Interviewer: The target is an EH domain-containing protein from Bilateria: MEGLTLSEAEQRYYCDLFSYCDIESTKKVAPNGRVLELFRAAQLPSEVVLQIMELCGATRLGYFGRSQFYIALKLVAVAQSGLPLRVESLNTGKSRN

The starting minibinder is: PSKITQLSLINSKRIMFAIKIKKIIDEAGDGDKELKRRARKMEKEFNEKLDEKQKAVLEAPDQ

Co-folded model of the target and the binder:
Amino acid sequence: MEGLTLSEAEQRYYCDLFSYCDIESTKKVAPNGRVLELFRAAQLPSEVVLQIMELCGATRLGYFGRSQFYIALKLVAVAQSGLPLRVESLNTGKSRN
Amino acid sequence: PSKITQLSLINSKRIMFAIKIKKIIDEAGDGDKELKRRARKMEKEFNEKLDEKQKAVLEAPDQ
Repeated sequence: MEGLTLSEAEQRYYCDLFSYCDIESTKKVAPNGRVLELFRAAQLPSEVVLQIMELCGATRLGYFGRSQFYIALKLVAVAQSGLPLRVESLNTGKSRN
Repeated sequence: PSKITQLSLINSKRIMFAIKIKKIIDEAGDGDKELKRRARKMEKEFNEKLDEKQKAVLEAPDQ
């Protein structure tokens, strides 16, 4: 299991958003201007944003790779849903039935 | 789809529209205040619709 499961629609949006932020096409997105625009548009407090960056691994790496970026976007939805802001909540928030 | 997936899609739409609006406002500069006003109003109305959808998703029973 590679961890994160995305619907077809999510994959398209997330890919477009990653490309938007990855201005130089390095596949390593710095936590700067465009990324901050994303979090501001998602209406999250700065402290929650910092928590998400730590949880997805971007703080440790110093940048968002594609995996970290996708995990971060899902964690935004977790924070909004009322589930604990933890990586484990990505699995619990999934519903098959 | 799951609640998390539905919220994720709403967030993505909100962010993509905000990017479009920012581009319109940045390109208008100081020269077209009415265009900027209309763009901000469009974003507000779009976000209000997404807020309604988000509320419905959060209020829906899990079970």

All structures here are computer models, and the effects on binding are predicted from them rather than measured.

What does the first round, R14S/I19L, do to the binder?

Designer: It brings a large predicted loss. Both positions lie in the binder's first helix. R14 rests against target Q43, whereas the short serine only grazes target A41. Leucine at 19 still meets target Y20, but binder I4 loses target A77 and binder L9 loses target Y13, suggesting that the helix sits differently. The starting design remains the reference, the best so far, on which the next round builds.

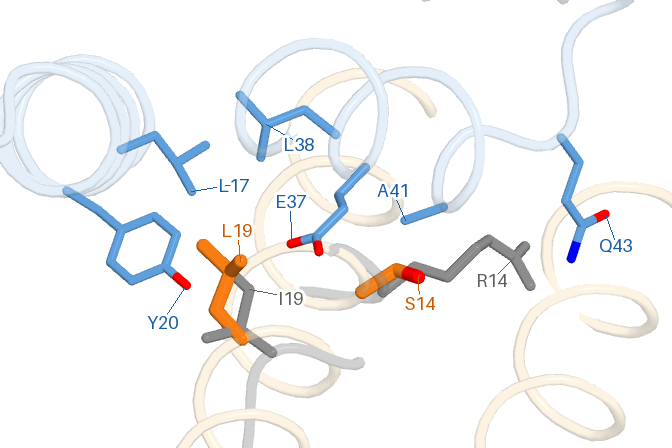
Replacements I19L and R14S, with old side chains in gray, new ones in orange and target residues, including Y20, A41 and Q43, in blue. The close-ups each come from a single predicted structure, whose polar contacts are dashed; the description keeps to bonds found in a majority of the models.

Interviewer: How does L7I/S12A/R14H fare?

Designer: The modelled interaction gets weaker, so the reference stands. Binder L7 lies against target A77, Q80 and S81; isoleucine, which branches closer to the backbone, misses Q80. Histidine gives up target Q43, and binder I4 again loses target A77. Alanine adds target Y14 and binder Q54 gains a hydrogen bond to target Q80, but these apparently cannot compensate.

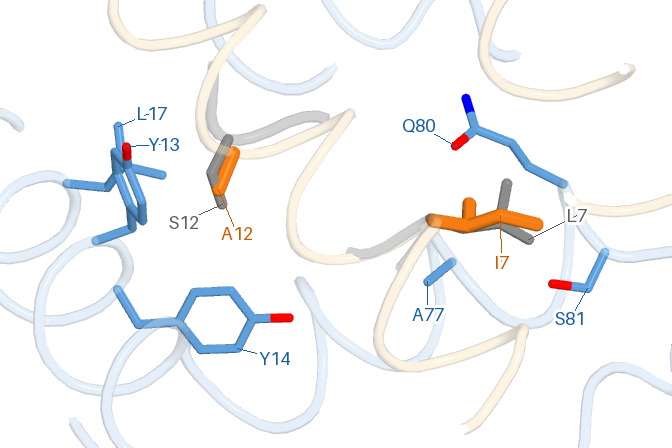
L7I and S12A beside target Y13, Y14, A77, Q80 and S81.

Interviewer: And L9Y/K13A?

Designer: That pair is predicted to destabilize the complex greatly and is dropped. In the reference, binder L9 touches target A9, E10 and Y13, and binder K13 lies against that same tyrosine. The variant has no reliable placement, so I can only infer that a bulkier ring at 9, a shortened side chain at 13, or both, spoil the fit.

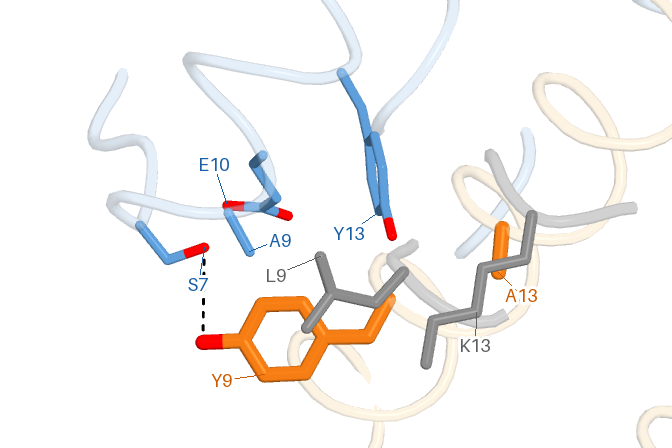
L9Y and K13A with target A9, E10 and Y13.

Interviewer: What happens with S8W/L58Q?

Designer: There is a large predicted loss, and neither is kept. Binder S8 hydrogen-bonds to target E10 and Y14, while L58, in the binder's second helix, touches target S81. Tryptophan is probably too big to stand in for a small hydroxyl group, but the new arrangement is uncertain, and the glutamine may share the blame.

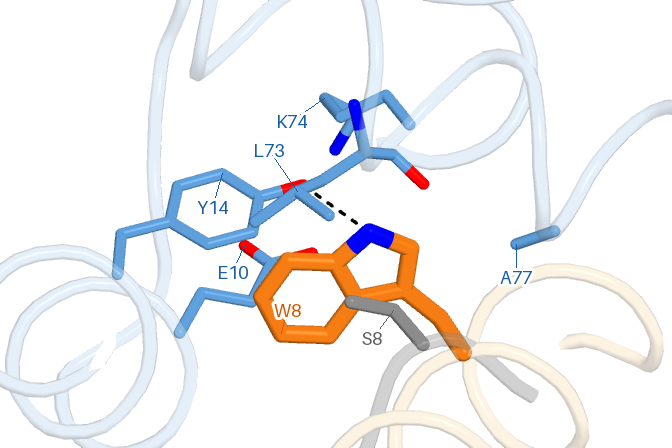
S8W among target E10, Y14, L73, K74 and A77.

Interviewer: What about D26E/D62N?

Designer: The modelled interaction gets stronger, making this the new reference. Neither position 26, in the first helix, nor 62, in a loop, touches the target consistently before or after. Binder K22 loses its close packing against target E37, although the two form a salt bridge in the new reference. The contacts don't explain the gain.

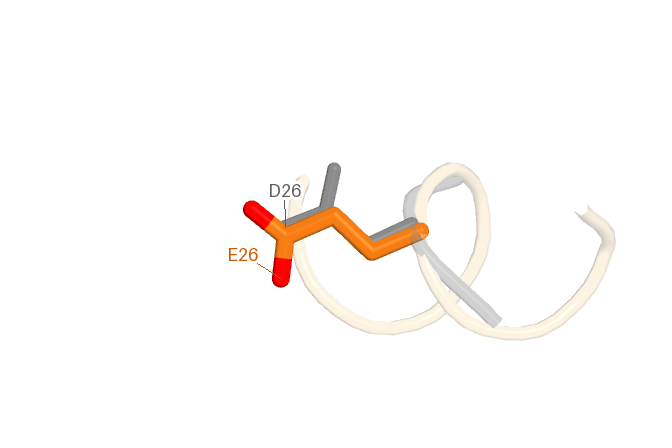
D26E, with the old binder laid onto the new pose and no target residue near enough to draw.

Interviewer: Where does S12A/E48K lead?

Designer: To a predicted loss, so both are set aside. Alanine at 12 touches target Y13 as serine does, and position 48, in the second helix, has no lasting contact with either charge. Binder I4 loses target K74, but I can't tell which replacement is responsible.

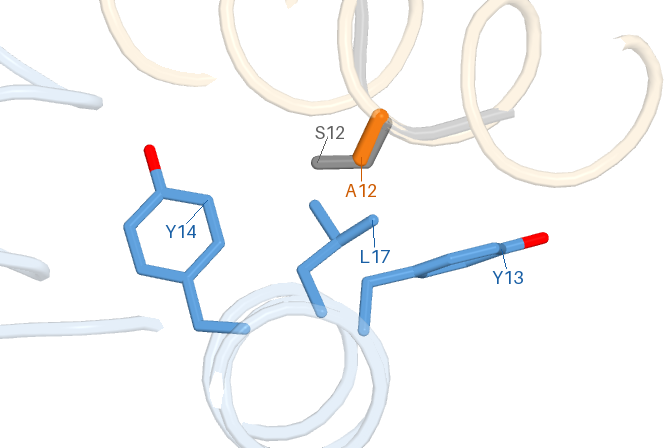
S12A next to target Y13, Y14 and L17.

Interviewer: The next round combines T5Q/N11L/K22F. What is the result?

Designer: The modelled interaction becomes far weaker, and the reference holds. There, binder T5 touches target E10, binder N11 hydrogen-bonds to target Q80, and binder K22 pairs with the negative charge of target E37. Leucine and phenylalanine side chains cannot make those polar links. That is a plausible cause, though the variant's position is too uncertain to read new contacts.

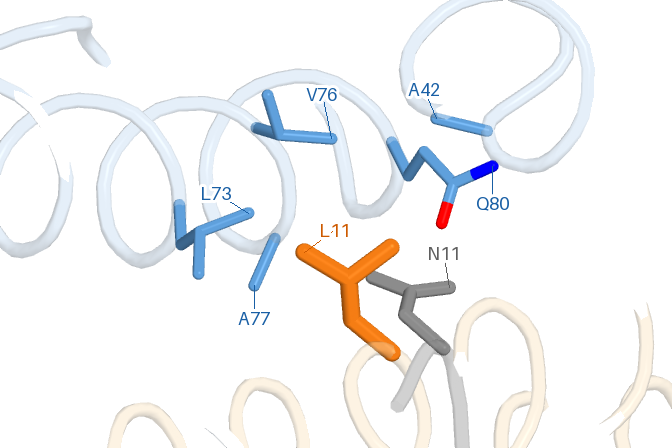
N11L with target L73, V76, A77 and Q80.

Interviewer: And T5K/N11H/Q54T?

Designer: Another large predicted loss, also discarded. The original residues meet target E10 through position 5 and target Q80 through 11 and, faintly, 54. No dependable arrangement emerges for the variant. Histidine can form hydrogen bonds, but perhaps not with asparagine's geometry. Since both rounds that replace N11 also replace T5, their effects remain entangled.

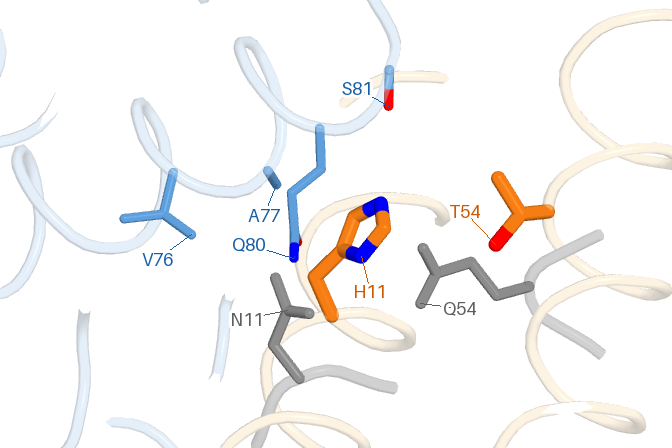
N11H and Q54T near target V76, A77, Q80 and S81.

Interviewer: What does L7N/M16Q do?

Designer: It is predicted to destabilize the complex severely, so it isn't carried forward. Asparagine stays by target A77 and adds hydrogen bonds to target S81 and the backbone of Q80, with further bonds appearing nearby. However, binder M16 spans target Y13, D16 and L17, while glutamine keeps only Y13. Polar groups must shed water to bind, so the new bonds may not repay the loss of two hydrophobic side chains.

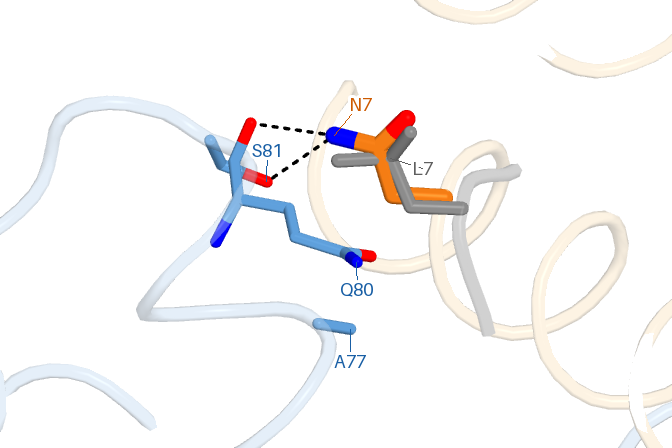
L7N facing target A77, Q80 and S81.

Interviewer: How about L7A/K22R?

Designer: The modelled interaction weakens, leaving the reference in place. Alanine retains target A77 but no longer reaches Q80 or S81. Arginine preserves the salt bridge with target E37 and also lies against it. Binder T5 loses target E10, while binder R14, I19 and L58 gain contacts. Shortening the leucine seems the likelier cost.

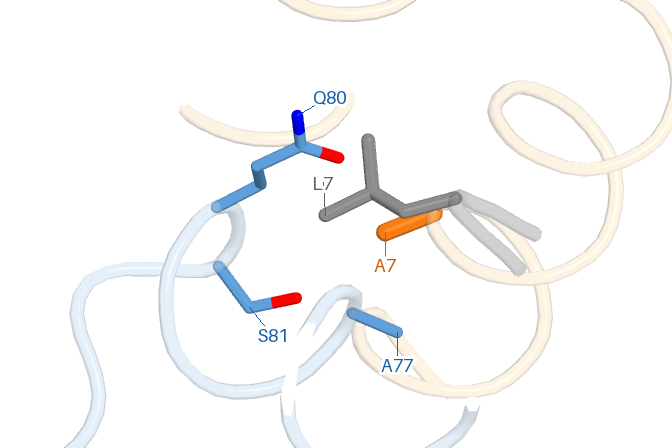
L7A alongside target A77, Q80 and S81.

Interviewer: What comes of K13N/I15V?

Designer: A large predicted loss, and the pair is dropped. Asparagine stays against target Y13 and adds a hydrogen bond to it. Binder I15 touches target L17, L38 and A41, whereas valine, one carbon smaller, misses A41. This hydrophobic patch may be underfilled, or the tyrosine may prefer lysine's long chain beside its ring.

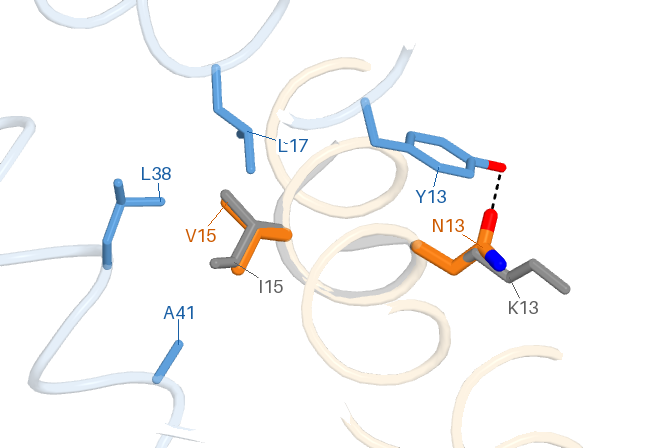
I15V and K13N with target Y13, L17, L38 and A41.

Interviewer: And S12A/I15M/M42E?

Designer: This set is predicted to stabilize the complex and becomes the reference. Methionine at 15 keeps target L17 and L38 and trades A41 for L73, so its long, flexible chain may suit the patch better. Alanine still meets target Y13, and position 42, in the second helix, makes no consistent contact. Binder I19, K22 and L58 gain packing against target L38, E37 and S81 respectively, while binder I4 and T5 lose some. I15M is an appealing explanation, but no variant isolates it.

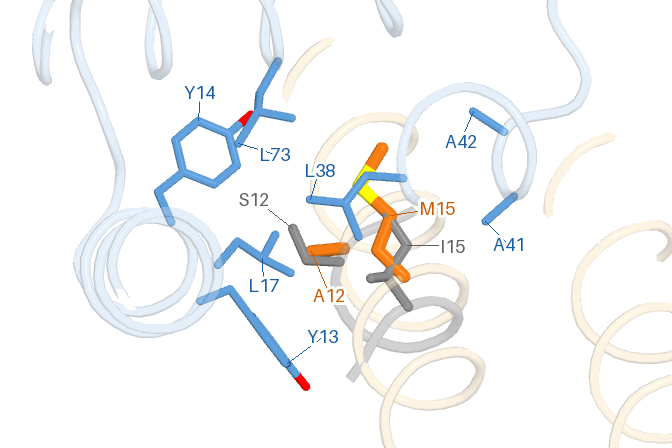
I15M and S12A among target Y13, L17, L38, A41 and L73.

Interviewer: How does T5I/I19H compare?

Designer: The modelled interaction is much weaker, so neither stays. Isoleucine at 5 firms up a faint contact with target E10. Histidine at 19 stays against target Y20 and hydrogen-bonds to it, but loses target L38. Binder L9 and L58 also let go of target Y13 and S81. A nonpolar bridge between target Y20 and L38 may be worth more than the added bond.

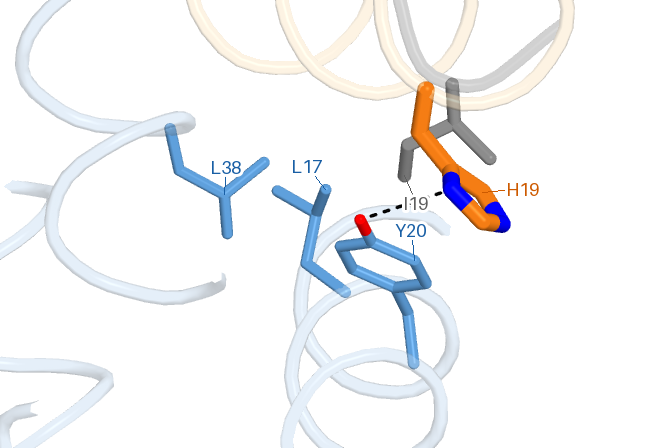
I19H beside target L17, Y20 and L38.

Interviewer: What is the effect of K13L/M16Y?

Designer: A predicted loss, with the reference unchanged. Leucine touches target Y13 as lysine does. Tyrosine at 16 keeps target Y13 and D16 and hydrogen-bonds to the aspartate, but lacks methionine's contact with target L17. Glutamine here also misses that leucine, which hints that reaching it matters.

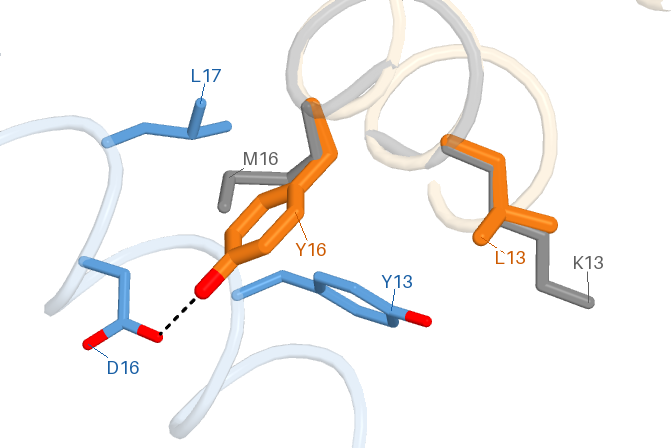
M16Y and K13L with target Y13, D16 and L17.

Interviewer: What about F17M/E43K?

Designer: It gives a predicted gain, and both join the reference. Methionine replaces an aromatic ring in the first helix, and lysine reverses a charge in the second. Neither position has a persistent target contact before or after, so the interface offers no direct explanation.

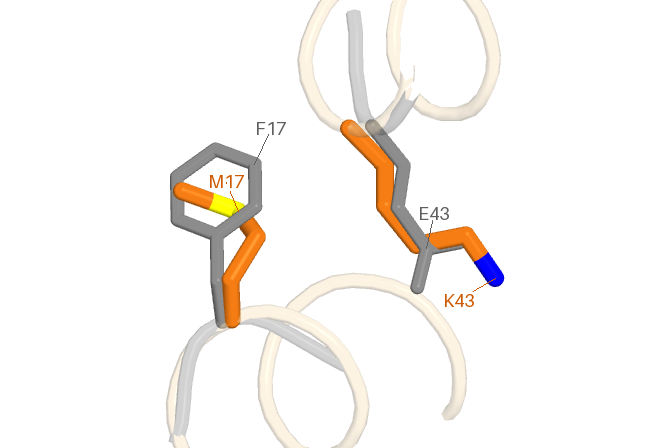
F17M and E43K, with no target residue close enough to show.

Interviewer: And K13Q/M15E?

Designer: The pair is predicted to destabilize the complex sharply and is rejected. Glutamine keeps target Y13 and adds a hydrogen bond. Glutamate loses target L73 and puts a charge against target L17 and L38, which is probably costly among hydrophobic side chains. Binder R14, I19 and K22 also lose packing against target A41, L38 and E37 respectively.

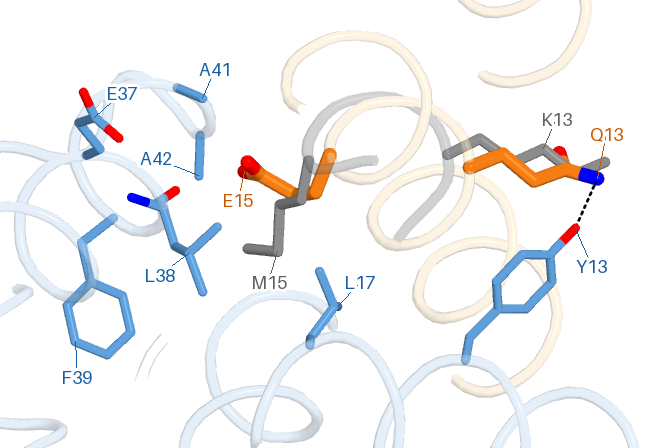
M15E and K13Q near target Y13, L17, E37, L38 and A41.

Interviewer: How does I4K/L7F/A12I turn out?

Designer: The modelled interaction gets far weaker, and the reference is retained. Binder I4 sits against target A77, V78 and L83, an unpromising nonpolar setting for lysine. Larger residues at 7 and 12 might crowd their existing partners around target Q80 and Y13. These remain guesses, because the variant cannot be placed with confidence.

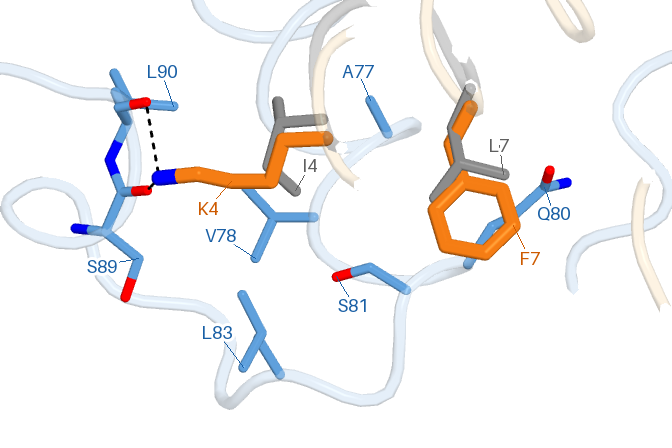
I4K and L7F with target A77, V78, Q80, S81 and L83.

Interviewer: Which design is best overall?

Designer: The one carrying S12A/I15M/F17M/D26E/M42E/E43K/D62N. It shows a large predicted gain over the start, and its interface is modelled with confidence. Its sequence is: PSKITQLSLINAKRMMMAIKIKKIIEEAGDGDKELKRRARKEKKEFNEKLDEKQKAVLEAPNQ

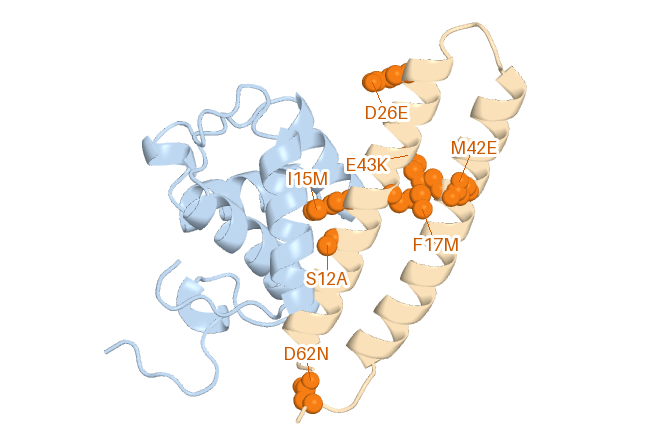
The whole final complex, with the target in pale blue, the binder in pale orange and side chains that differ from the start as orange spheres.

Interviewer: So what does this target want from a binder?

Designer: The predictions favor one helix presenting well-fitted hydrophobic side chains. Binder I4 and L7 cover the region around target A77, while binder L9, A12, K13 and M16 gather around target Y13, with the methionine also reaching target L17. Position 15 appears to suit a long, flexible nonpolar chain touching target L17, L38 and L73, and 19 an isoleucine spanning target Y20 and L38.

They also favor keeping particular polar partners: a small serine at 8 for target E10 and Y14, asparagine at 11 for target Q80, and a positive charge at 22 for target E37. Designs that give up the long side chains at 13 or 14 fare worse in the models.

They disfavor bulk at 8, 9 or 12, charge at 4 or 15, shortening at 7 or 15, and trading hydrophobic contact for extra hydrogen bonds. Because the replacements come in groups, each of these preferences remains an inference.